# A nanobody against the PpiC domain of PrsA 2

The target was the PpiC domain of foldase protein PrsA 2 from Streptococcus pyogenes serotype M3.

Target sequence: TPTMTAEIMQFEKEEDAKAALEAVKAEGADFAAIAKEKTIAADKKTTYTFDSGETTLPAEVVRAASGLKEGNRSEIITALDPATSKRTYHIIKVTK

Starting nanobody, numbered sequentially along its chain: QVQLQESGGGLVAAGGSLRLSCAASGNISSRNVFGWYRQAPGKERELVASILNEDLIYYADSVKGRFTISRDNAKNTVYLAMASLKPEDTAVYYCAAVHPWRVSNLEAPPERYSYWGQGTQVTVSS

Co-folded model of the target and the binder:
């Protein structure tokens, strides 16, 4: 697929992801601002540009992004690290 | 799919210095978080230092001011320069790595690190 740009939030706890999802559902919500405030990614990066071959993001997130149109937001995406069995939770919005 | 190999351990007198290296191969990016852990006999593994980039570095209190972590992205190698070594620094030192989307900060517990090296022994004689 072509290259896309998305805002991505990351959480270690599903409850935090659920709270963030409710925040971005509010009318007039600024997804990018909420992502910057709430993401717990170690580098605090929220804007990603990638195609379907991306290997530096969870495969579950890349796959979900490929199924969204520009301007659309995902539900909560669960990513599993097969090496540790630990989960992270993500919400994305495709912006380009 | 990341492989890590430590080197540079050995025997050193108290007050001395050593530099550990961790060569990384496989699916490595500039966004991987690397950590040095150590395990002394009879103790649990403890985080010594971790790094994402030059602006995001963590040190345990016990090594602050004496140890320096750095990375060379061109060589895919992470270093731990250890100075003013003490007998209590004696341990097996392990290099570990994880993608940043798997952790929330640089103090992540060892259970969050996806990849580990085999370890290198550091012995500090009194």
């Amino acid at each position: 697929t072509p290259t896309m740009t998305a805002e991505i939030m990351q959480f270690e706890k599903e409850e935090d992801a659920k709270a963030a999802l409710e925040a971005v559902k509010a009318e007039g919500a600024d997804f990018a601002a909420i992502a910057k405030e709430k993401t717990i990614a170690a580098d605090k990066k929220t804007t990603y540009t990638f195609d379907s071959g991306e290997t530096t993001l969870p495969a579950e997130v890349v796959r979900a992004a490929s199924g969204l149109k520009e301007g659309n937001r995902s539900e909560i995406i669960t990513a599993l690290d097969p090496a540790t069995s630990k989960r992270t939770y993500h919400i994305i919005k495709v912006t380009k | 799919q990341v492989q890590l190999q430590e080197s540079g351990g050995g025997l050193v007198a108290a007050g001395g210095s050593l530099r550990l290296s961790c060569a990384a191969s496989g699916n490595i990016s500039s966004r991987n978080v690397f950590g040095w852990y150590r395990q002394a006999p009879g103790k649990e593994r403890e985080l010594v230092a971790s790094i994402l980039n030059e602006d995001l570095i963590y040190y345990a209190d016990s090594v602050k001011g004496r140890f320096t972590i750095s990375r060379d992205n061109a060589k895919n190698t992470v270093y731990l320069a250890m100075a003013s070594l003490k007998p209590e620094d004696t341990a097996v030192y392990y290099c570990a790595a994880v993608h940043p989307w798997r952790v929330s900060n640089l103090e992540a517990p060892p259970e969050r690190y996806s990849y580990w090296g085999q370890g290198t022994q550091v012995t500090v004689s009194s």

All structures and binding outcomes here were computed, and none was measured.

## CDR3 and the neighbouring CDR1

Trial 1 made four CDR3 edits: His99→Tyr, Arg102→Phe, Glu111→Asp and Arg112→Tyr. Predicted affinity was much higher, and this design became the incumbent. The starting nanobody had lacked a reliable pose. Now Phe102 lay against the target's strand residues Ala79, Leu80 and Asp81, while Asp111 formed a salt bridge with target Lys86. Tyr112 hydrogen-bonded to target Glu12 and rested against both it and Lys86. Tyr99 made no lasting contact. Aromatic surface and less positive charge near the lysine plausibly helped, though no edit could be credited alone.

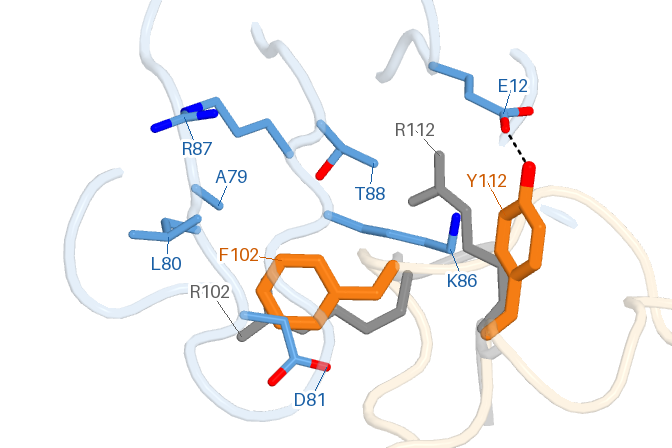
Arg102→Phe and Arg112→Tyr near target Glu12, Ala79, Leu80, Asp81 and Lys86, with old side chains gray, new ones orange and target residues blue. The close-ups each come from a single predicted structure, whose polar contacts are dashed; some don't hold up in repeat predictions, and the text doesn't count them.

Trial 2 combined Arg31→His in CDR1 with Val103→Leu, Tyr112→Phe and Ser114→His in CDR3. It was predicted to weaken binding greatly, and no dependable pose emerged. In the incumbent, Arg31 paired with target Asp43, the Val103 backbone bonded to target Gln10, and Ser114 hydrogen-bonded to target Asp81. Removing the hydroxyls at 112 and 114 may have cost anchors to the target's acids.

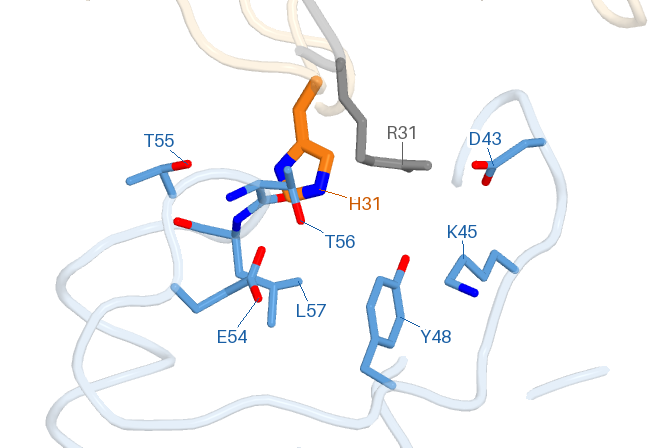
Arg31→His, overlaid on the incumbent's pose, near target Asp43, Lys45 and Thr56.

Trial 3 introduced Ser29→His in CDR1, plus Pro100→Thr, Phe102→Val and Tyr112→Thr. Predicted affinity fell sharply, and the binding mode became uncertain. Ser29 had only grazed target Thr55 and Thr56, and Pro100 target Gln10. The likelier cause was replacing two well-seated rings with short, branched side chains.

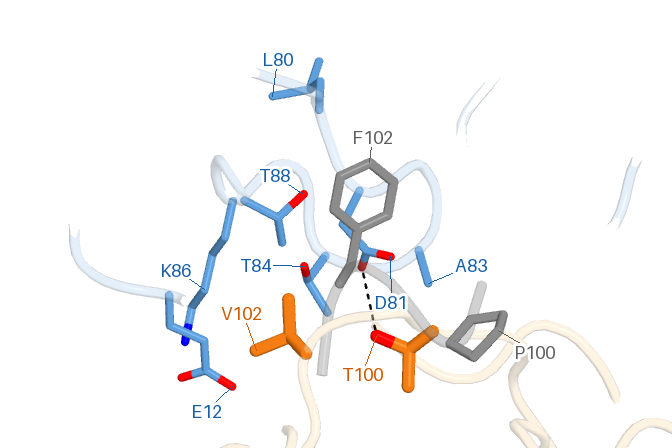
Phe102→Val and Pro100→Thr near target Leu80, Asp81, Lys86 and Thr88.

Trial 4 paired Phe102→Leu with Tyr112→Trp, and predicted affinity was much lower. Leu102 touched target Thr88 instead of the Ala79–Asp81 stretch. Trp112 lay against target Glu12, Lys86 and Thr88 but lacked tyrosine's hydrogen bond. The backbone bonds from binder Trp101 to target Thr88 and binder Val103 to target Gln10 also disappeared. New packing by binder Arg31, Trp101 and Asp111 apparently could not compensate, suggesting that precise fit mattered more than extra touching surface.

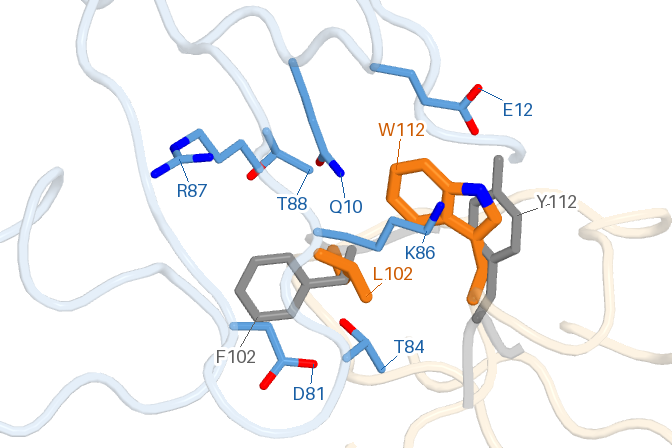
Tyr112→Trp and Phe102→Leu near target Gln10, Glu12, Asp81, Lys86 and Thr88.

In trial 5, Asn32→Phe and Phe34→Met in CDR1 accompanied Phe102→Val and Ser104→Arg. The set was predicted to weaken binding markedly and gave no trustworthy pose. Neither CDR1 residue had held a steady target contact. Valine probably covered less of the target strand, while arginine may have crowded the spot where Ser104 met the target's loop residue Ile40.

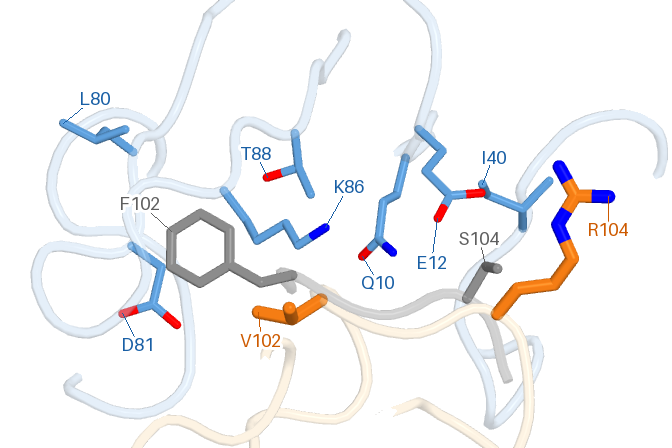
Phe102→Val and Ser104→Arg near target Ile40, Leu80 and Asp81.

Trial 6 changed CDR3 through Val98→Ser, Asp111→Trp, Tyr112→Thr and Ser114→Ala. Predicted affinity dropped steeply, with no settled placement on the target. Val98 had made no stable contact, but the others had engaged target Lys86, Glu12 and Asp81, respectively. Tryptophan cannot form a salt bridge, threonine lacks tyrosine's reach and alanine has no hydroxyl, so this polar cluster was probably dismantled.

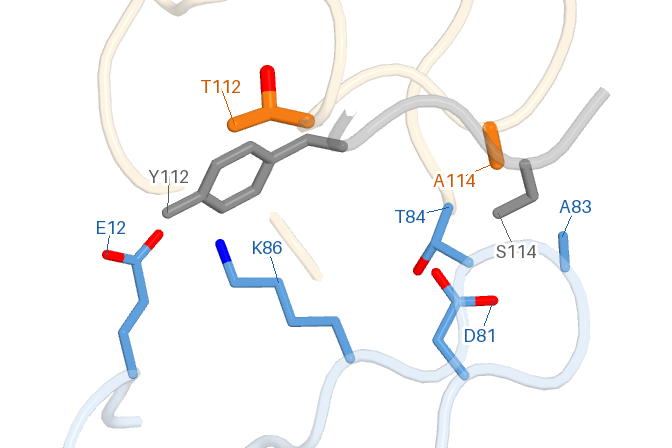
Tyr112→Thr and Ser114→Ala near target Glu12, Asp81 and Lys86.

Trial 7 made Ser29→Thr and Trp101→Leu, which were predicted to weaken binding severely. The pose could no longer be assigned with confidence. Ser29 was peripheral, whereas CDR3's Trp101 had spread across the target loop of Thr56, Leu57 and Pro58. Leucine is also hydrophobic, but probably could not replace the broad indole face.

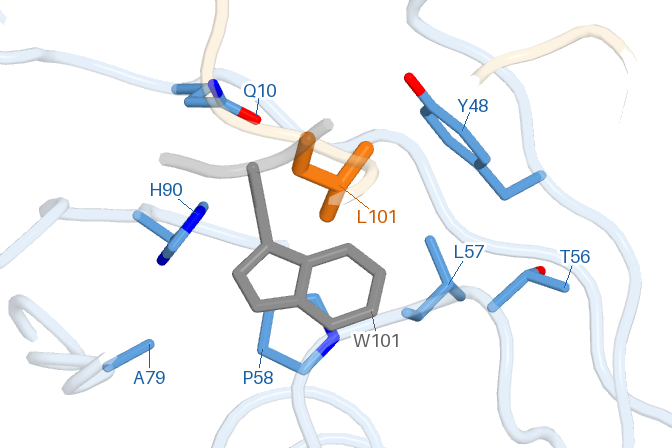
Trp101→Leu near target Thr56, Leu57 and Pro58.

## CDR2 and the CDR3 contacts

Trial 8 joined Leu52→Pro in CDR2 to Tyr113→Phe in CDR3. Predicted affinity was far lower, without a reliable pose. Leu52 had merely brushed target Asp43, and Tyr113 target Thr84, so the contacts explained little. Proline may have distorted the CDR2 backbone.

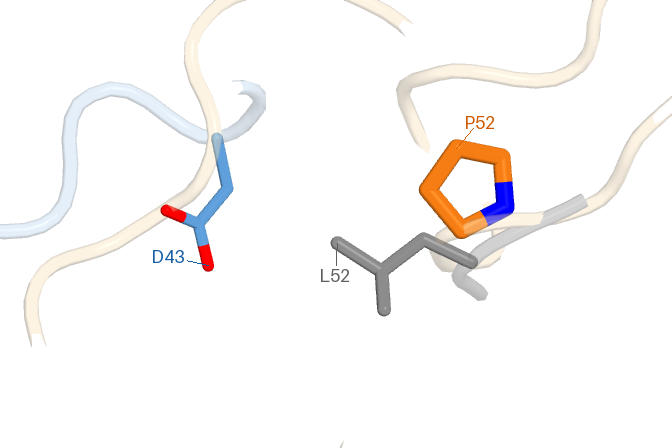
Leu52→Pro, overlaid on the incumbent's pose, near target Asp43.

Trial 9 applied Phe102→Arg, Ser104→Ala, Asn105→Ser and Tyr112→Lys. These were predicted to weaken binding substantially, and docking became ambiguous. Ser104 had touched target Ile40, and Asn105 had skimmed target Ala42. Probably more costly, flexible cations replaced both rings, with Lys112 at a position beside the target's like-charged Lys86.

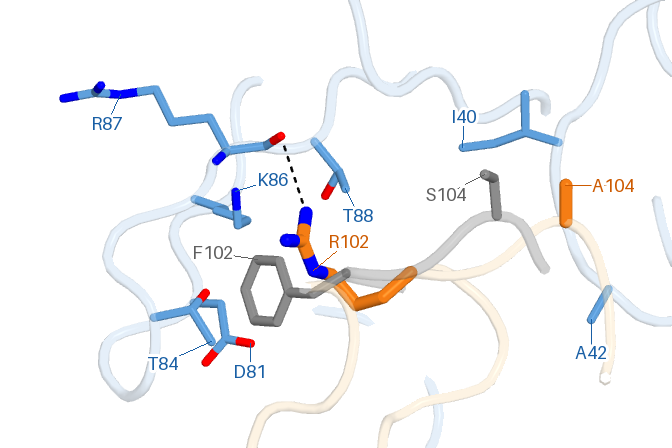
Phe102→Arg and Ser104→Ala near target Ile40, Asp81 and Lys86.

Trial 10 brought together Leu56→Arg in CDR2, Phe102→Met, Tyr112→Phe and Ser114→Val. Predicted affinity was much lower, and no convincing pose remained. Binder Leu56 had rested against target Asp43. The CDR3 edits kept hydrophobic bulk but removed a flat ring and the hydroxyls serving target Glu12 and Asp81, suggesting that hydrophobicity alone was insufficient.

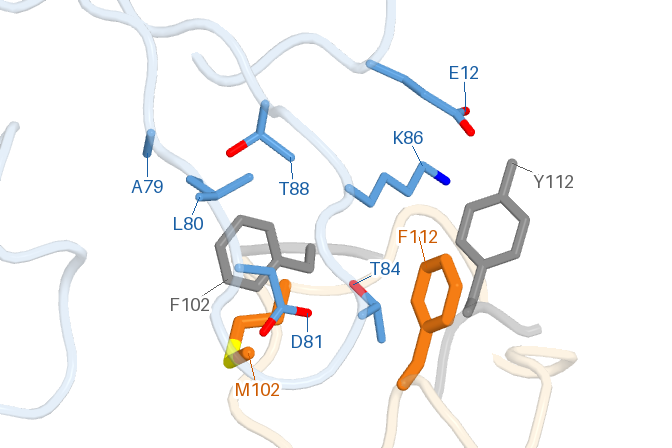
Phe102→Met and Tyr112→Phe near target Glu12, Ala79, Leu80 and Asp81.

Trial 11 repeated Leu56→Arg, this time with Ser104→His. The pair was predicted to weaken binding greatly and left the pose unresolved. Arginine might have paired with target Asp43, but no such benefit emerged. Either losing leucine's packing or adding bulk beside target Ile40 could have been responsible.

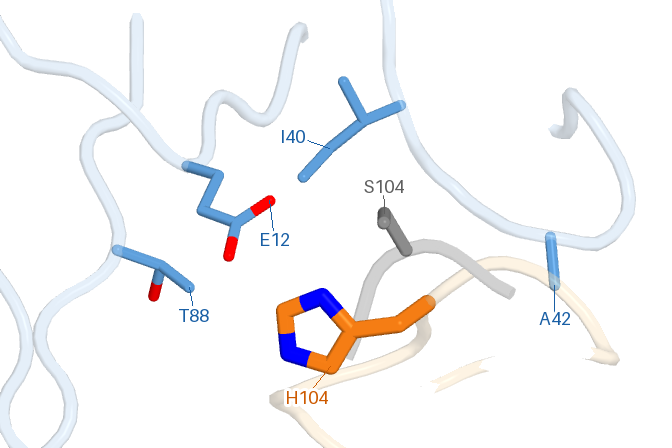
Ser104→His near target Glu12, Ile40 and Ala42.

## CDR1, CDR2 and the edges of the interface

With Ser29→Arg and Tyr112→Gly, trial 12 had far lower predicted affinity. A pose persisted, in which Arg29 only grazed target Thr55, much as serine had. Gly112 made no steady contact, losing the hydrogen bond to target Glu12 and the packing against it and Lys86. This pointed to the missing tyrosine, although the edit was not isolated.

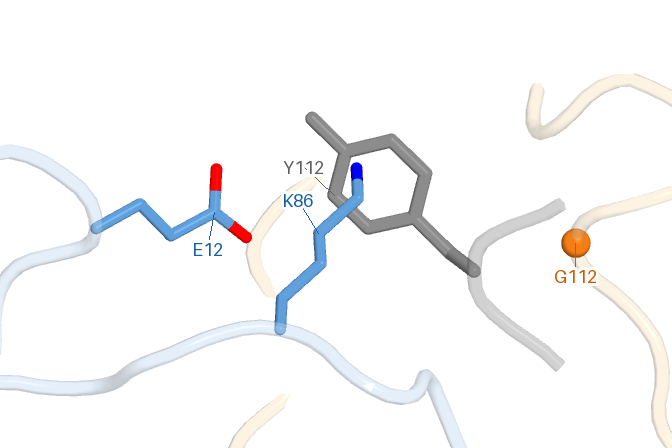
Tyr112→Gly near target Glu12 and Lys86.

Trial 13 made Arg31→Asp and Pro100→Asn. Predicted affinity declined sharply, and the complex had no clear arrangement. Aspartate put a negative charge where arginine had paired with target Asp43, possibly causing repulsion. Pro100 had little contact with target Gln10, but its rigid ring may have shaped CDR3.

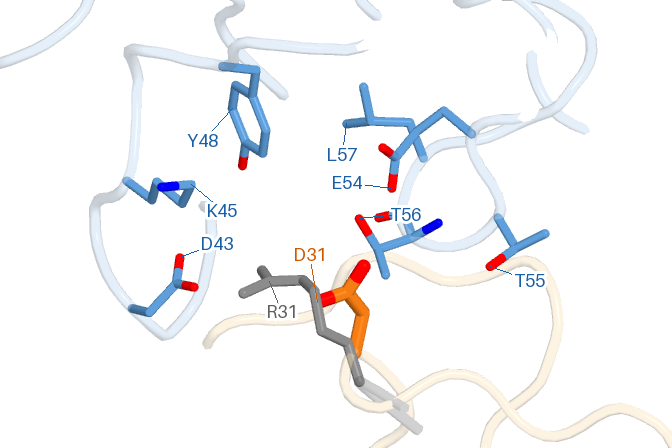
Arg31→Asp, overlaid on the incumbent's pose, near target Asp43 and Lys45.

Trial 14 combined Leu56→Ile with Tyr113→Asn and was predicted to weaken binding heavily. No credible pose was found. An isomer swap against target Asp43 and the loss of a faint contact with target Thr84 did not readily explain so large an effect.

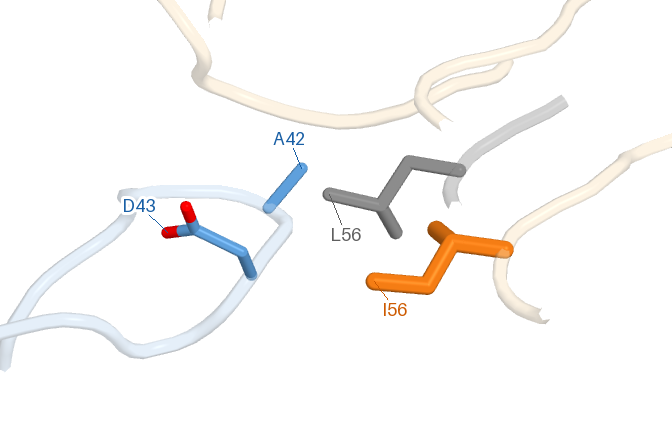
Leu56→Ile near target Ala42 and Asp43.

Trial 15 made Phe34→Met in CDR1 and Asp55→Glu in CDR2. Predicted affinity was higher, and this design became the incumbent. Neither position contacted the target steadily, before or after, and the salt bridge between binder Arg31 and target Asp43 was lost. That bridge was therefore apparently dispensable. The contacts did not explain the gain, which may have reflected an indirect adjustment of the loops.

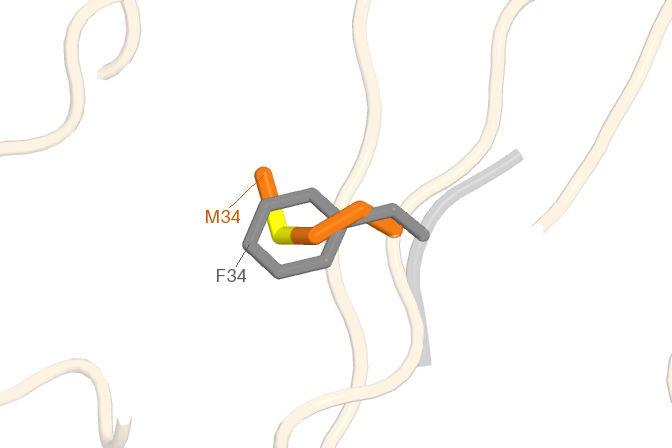
Phe34→Met, with no target residue close enough to be drawn.

## CDR3 against the target's strands and loops

Trial 16 added Leu56→Gln and Phe102→Ile to the new incumbent. They were predicted to weaken binding greatly, leaving the pose in doubt. Glutamine replaced a nonpolar contact with target Asp43. Isoleucine, like the other aliphatic residues tried at 102, probably could not reproduce the ring's fit along target Ala79–Asp81.

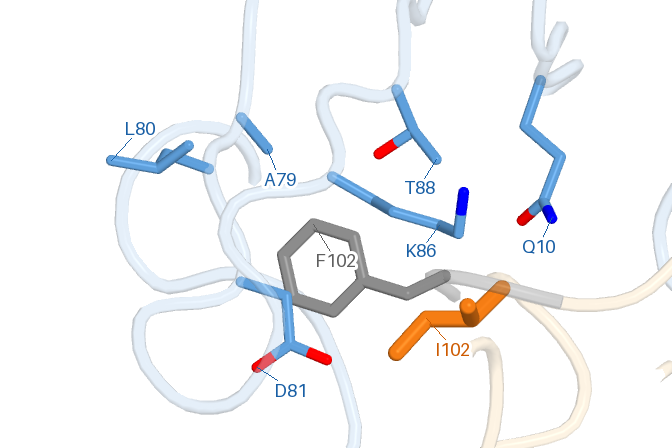
Phe102→Ile near target Ala79, Leu80 and Asp81.

Trial 17 introduced Leu56→Val, Trp101→Val, Ser104→Val and Ser114→His. Predicted affinity was far lower, with no firm pose. The edits disturbed contacts with target Asp43, Pro58, Ile40 and Asp81 at once. Trp101 had also bonded through its backbone to target Gln10 and Thr88, so shrinking it may have both uncovered the Thr56–Pro58 loop and loosened that anchoring.

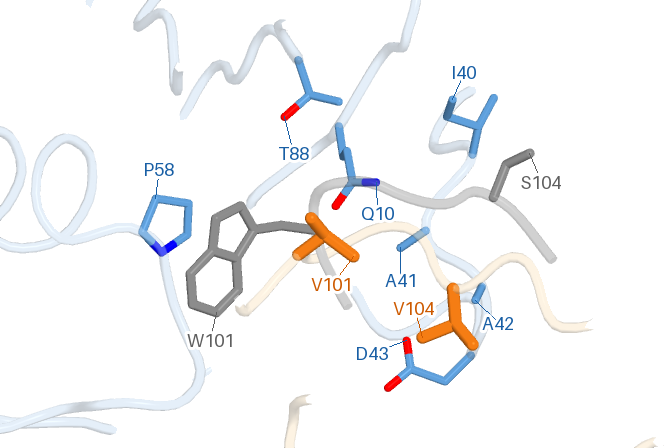
Trp101→Val and Ser104→Val, overlaid on the incumbent's pose, near target Gln10, Ile40, Pro58 and Thr88.

Trial 18 comprised Leu56→Met, Phe102→His, Tyr113→Leu and Ser114→Gly. It was predicted to weaken binding severely, and the nanobody could not be placed reliably. Histidine offered the target's Ala79–Asp81 stretch a smaller, more polar ring, and glycine had no hydroxyl for Asp81. Changes facing target Asp43 and Thr84 may also have contributed.

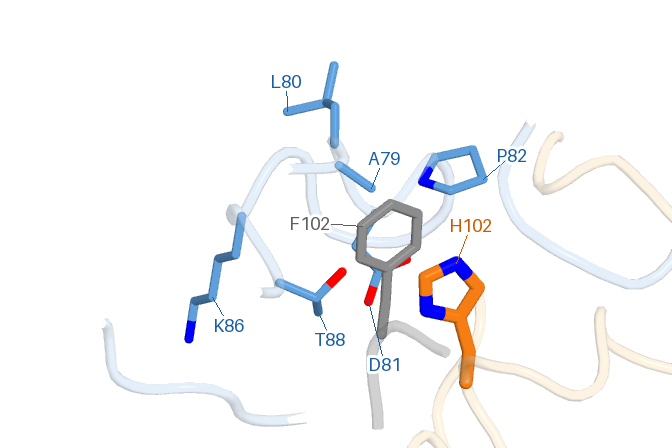
Phe102→His near target Ala79, Leu80 and Asp81.

Trial 19 made the reversions Glu55→Asp, Phe102→Arg and Asp111→Glu, together with Ser104→Pro. Predicted affinity was much lower. Arg102 formed a salt bridge with target Asp81 but left Ala79 and Leu80. Glu111 touched target Lys86 without bridging to it, Pro104 only skimmed target Ile40 and nearby residues, and Asp55 stayed out of contact. Binder Pro100 and Val103 gained backbone bonds to target Ala42, and Tyr99 met target Thr56, but Trp101 lost its bond to target Thr88. CDR3 seemed to have shifted into a poorer fit.

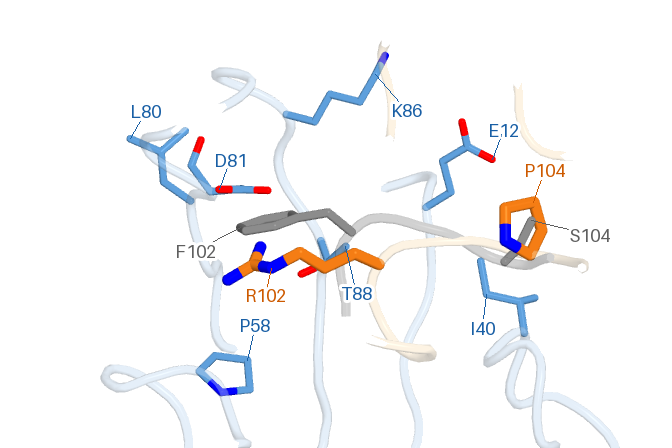
Phe102→Arg and Ser104→Pro near target Ile40, Leu80, Asp81 and Lys86.

## The whole interface

The best design came from trial 15 and carried Phe34→Met, Asp55→Glu, His99→Tyr, Arg102→Phe, Glu111→Asp and Arg112→Tyr. Its predicted affinity was far higher than the starting nanobody's, although its modelled interface was only moderately confident.

Final sequence: QVQLQESGGGLVAAGGSLRLSCAASGNISSRNVMGWYRQAPGKERELVASILNEELIYYADSVKGRFTISRDNAKNTVYLAMASLKPEDTAVYYCAAVYPWFVSNLEAPPDYYSYWGQGTQVTVSS

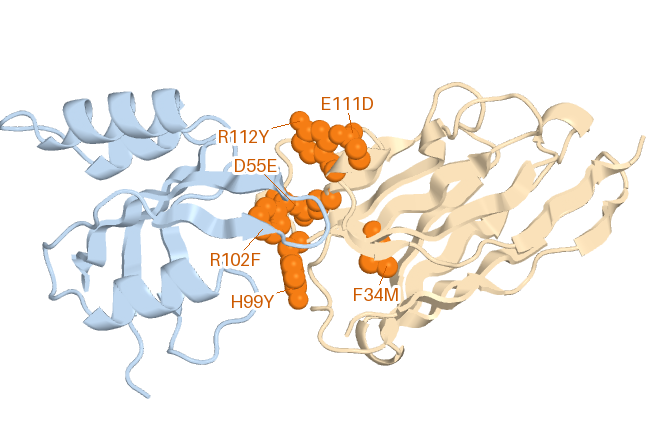
The final complex, with the target pale blue, the binder pale orange and side chains that differ from the start as orange spheres.

The predictions favored an interface carried by CDR3, with broad rings at binder positions 101 and 102: tryptophan over target Thr56–Pro58 and phenylalanine along target Ala79–Asp81. Backbone bonds tied binder Trp101 to target Gln10 and Thr88, and binder Val103 to Gln10. Polar partners completed the site: Asp111 for target Lys86, Tyr112 for target Glu12 and Ser114 for target Asp81. A small Ser104 suited target Ile40, and CDR2's Leu52 and Leu56 rested against target Asp43. Binder Arg31 touched target Thr56 but sat near the like-charged Lys45, and no replacement for it appeared in an improved design.

Since edits always came in groups, these preferences remained inferences. The predictions favored designs that avoided shrinking or charging the aromatic positions, removing the hydroxyls at 112 and 114, enlarging 104, replacing Leu56 or trading CDR3's backbone bonds for new contacts elsewhere.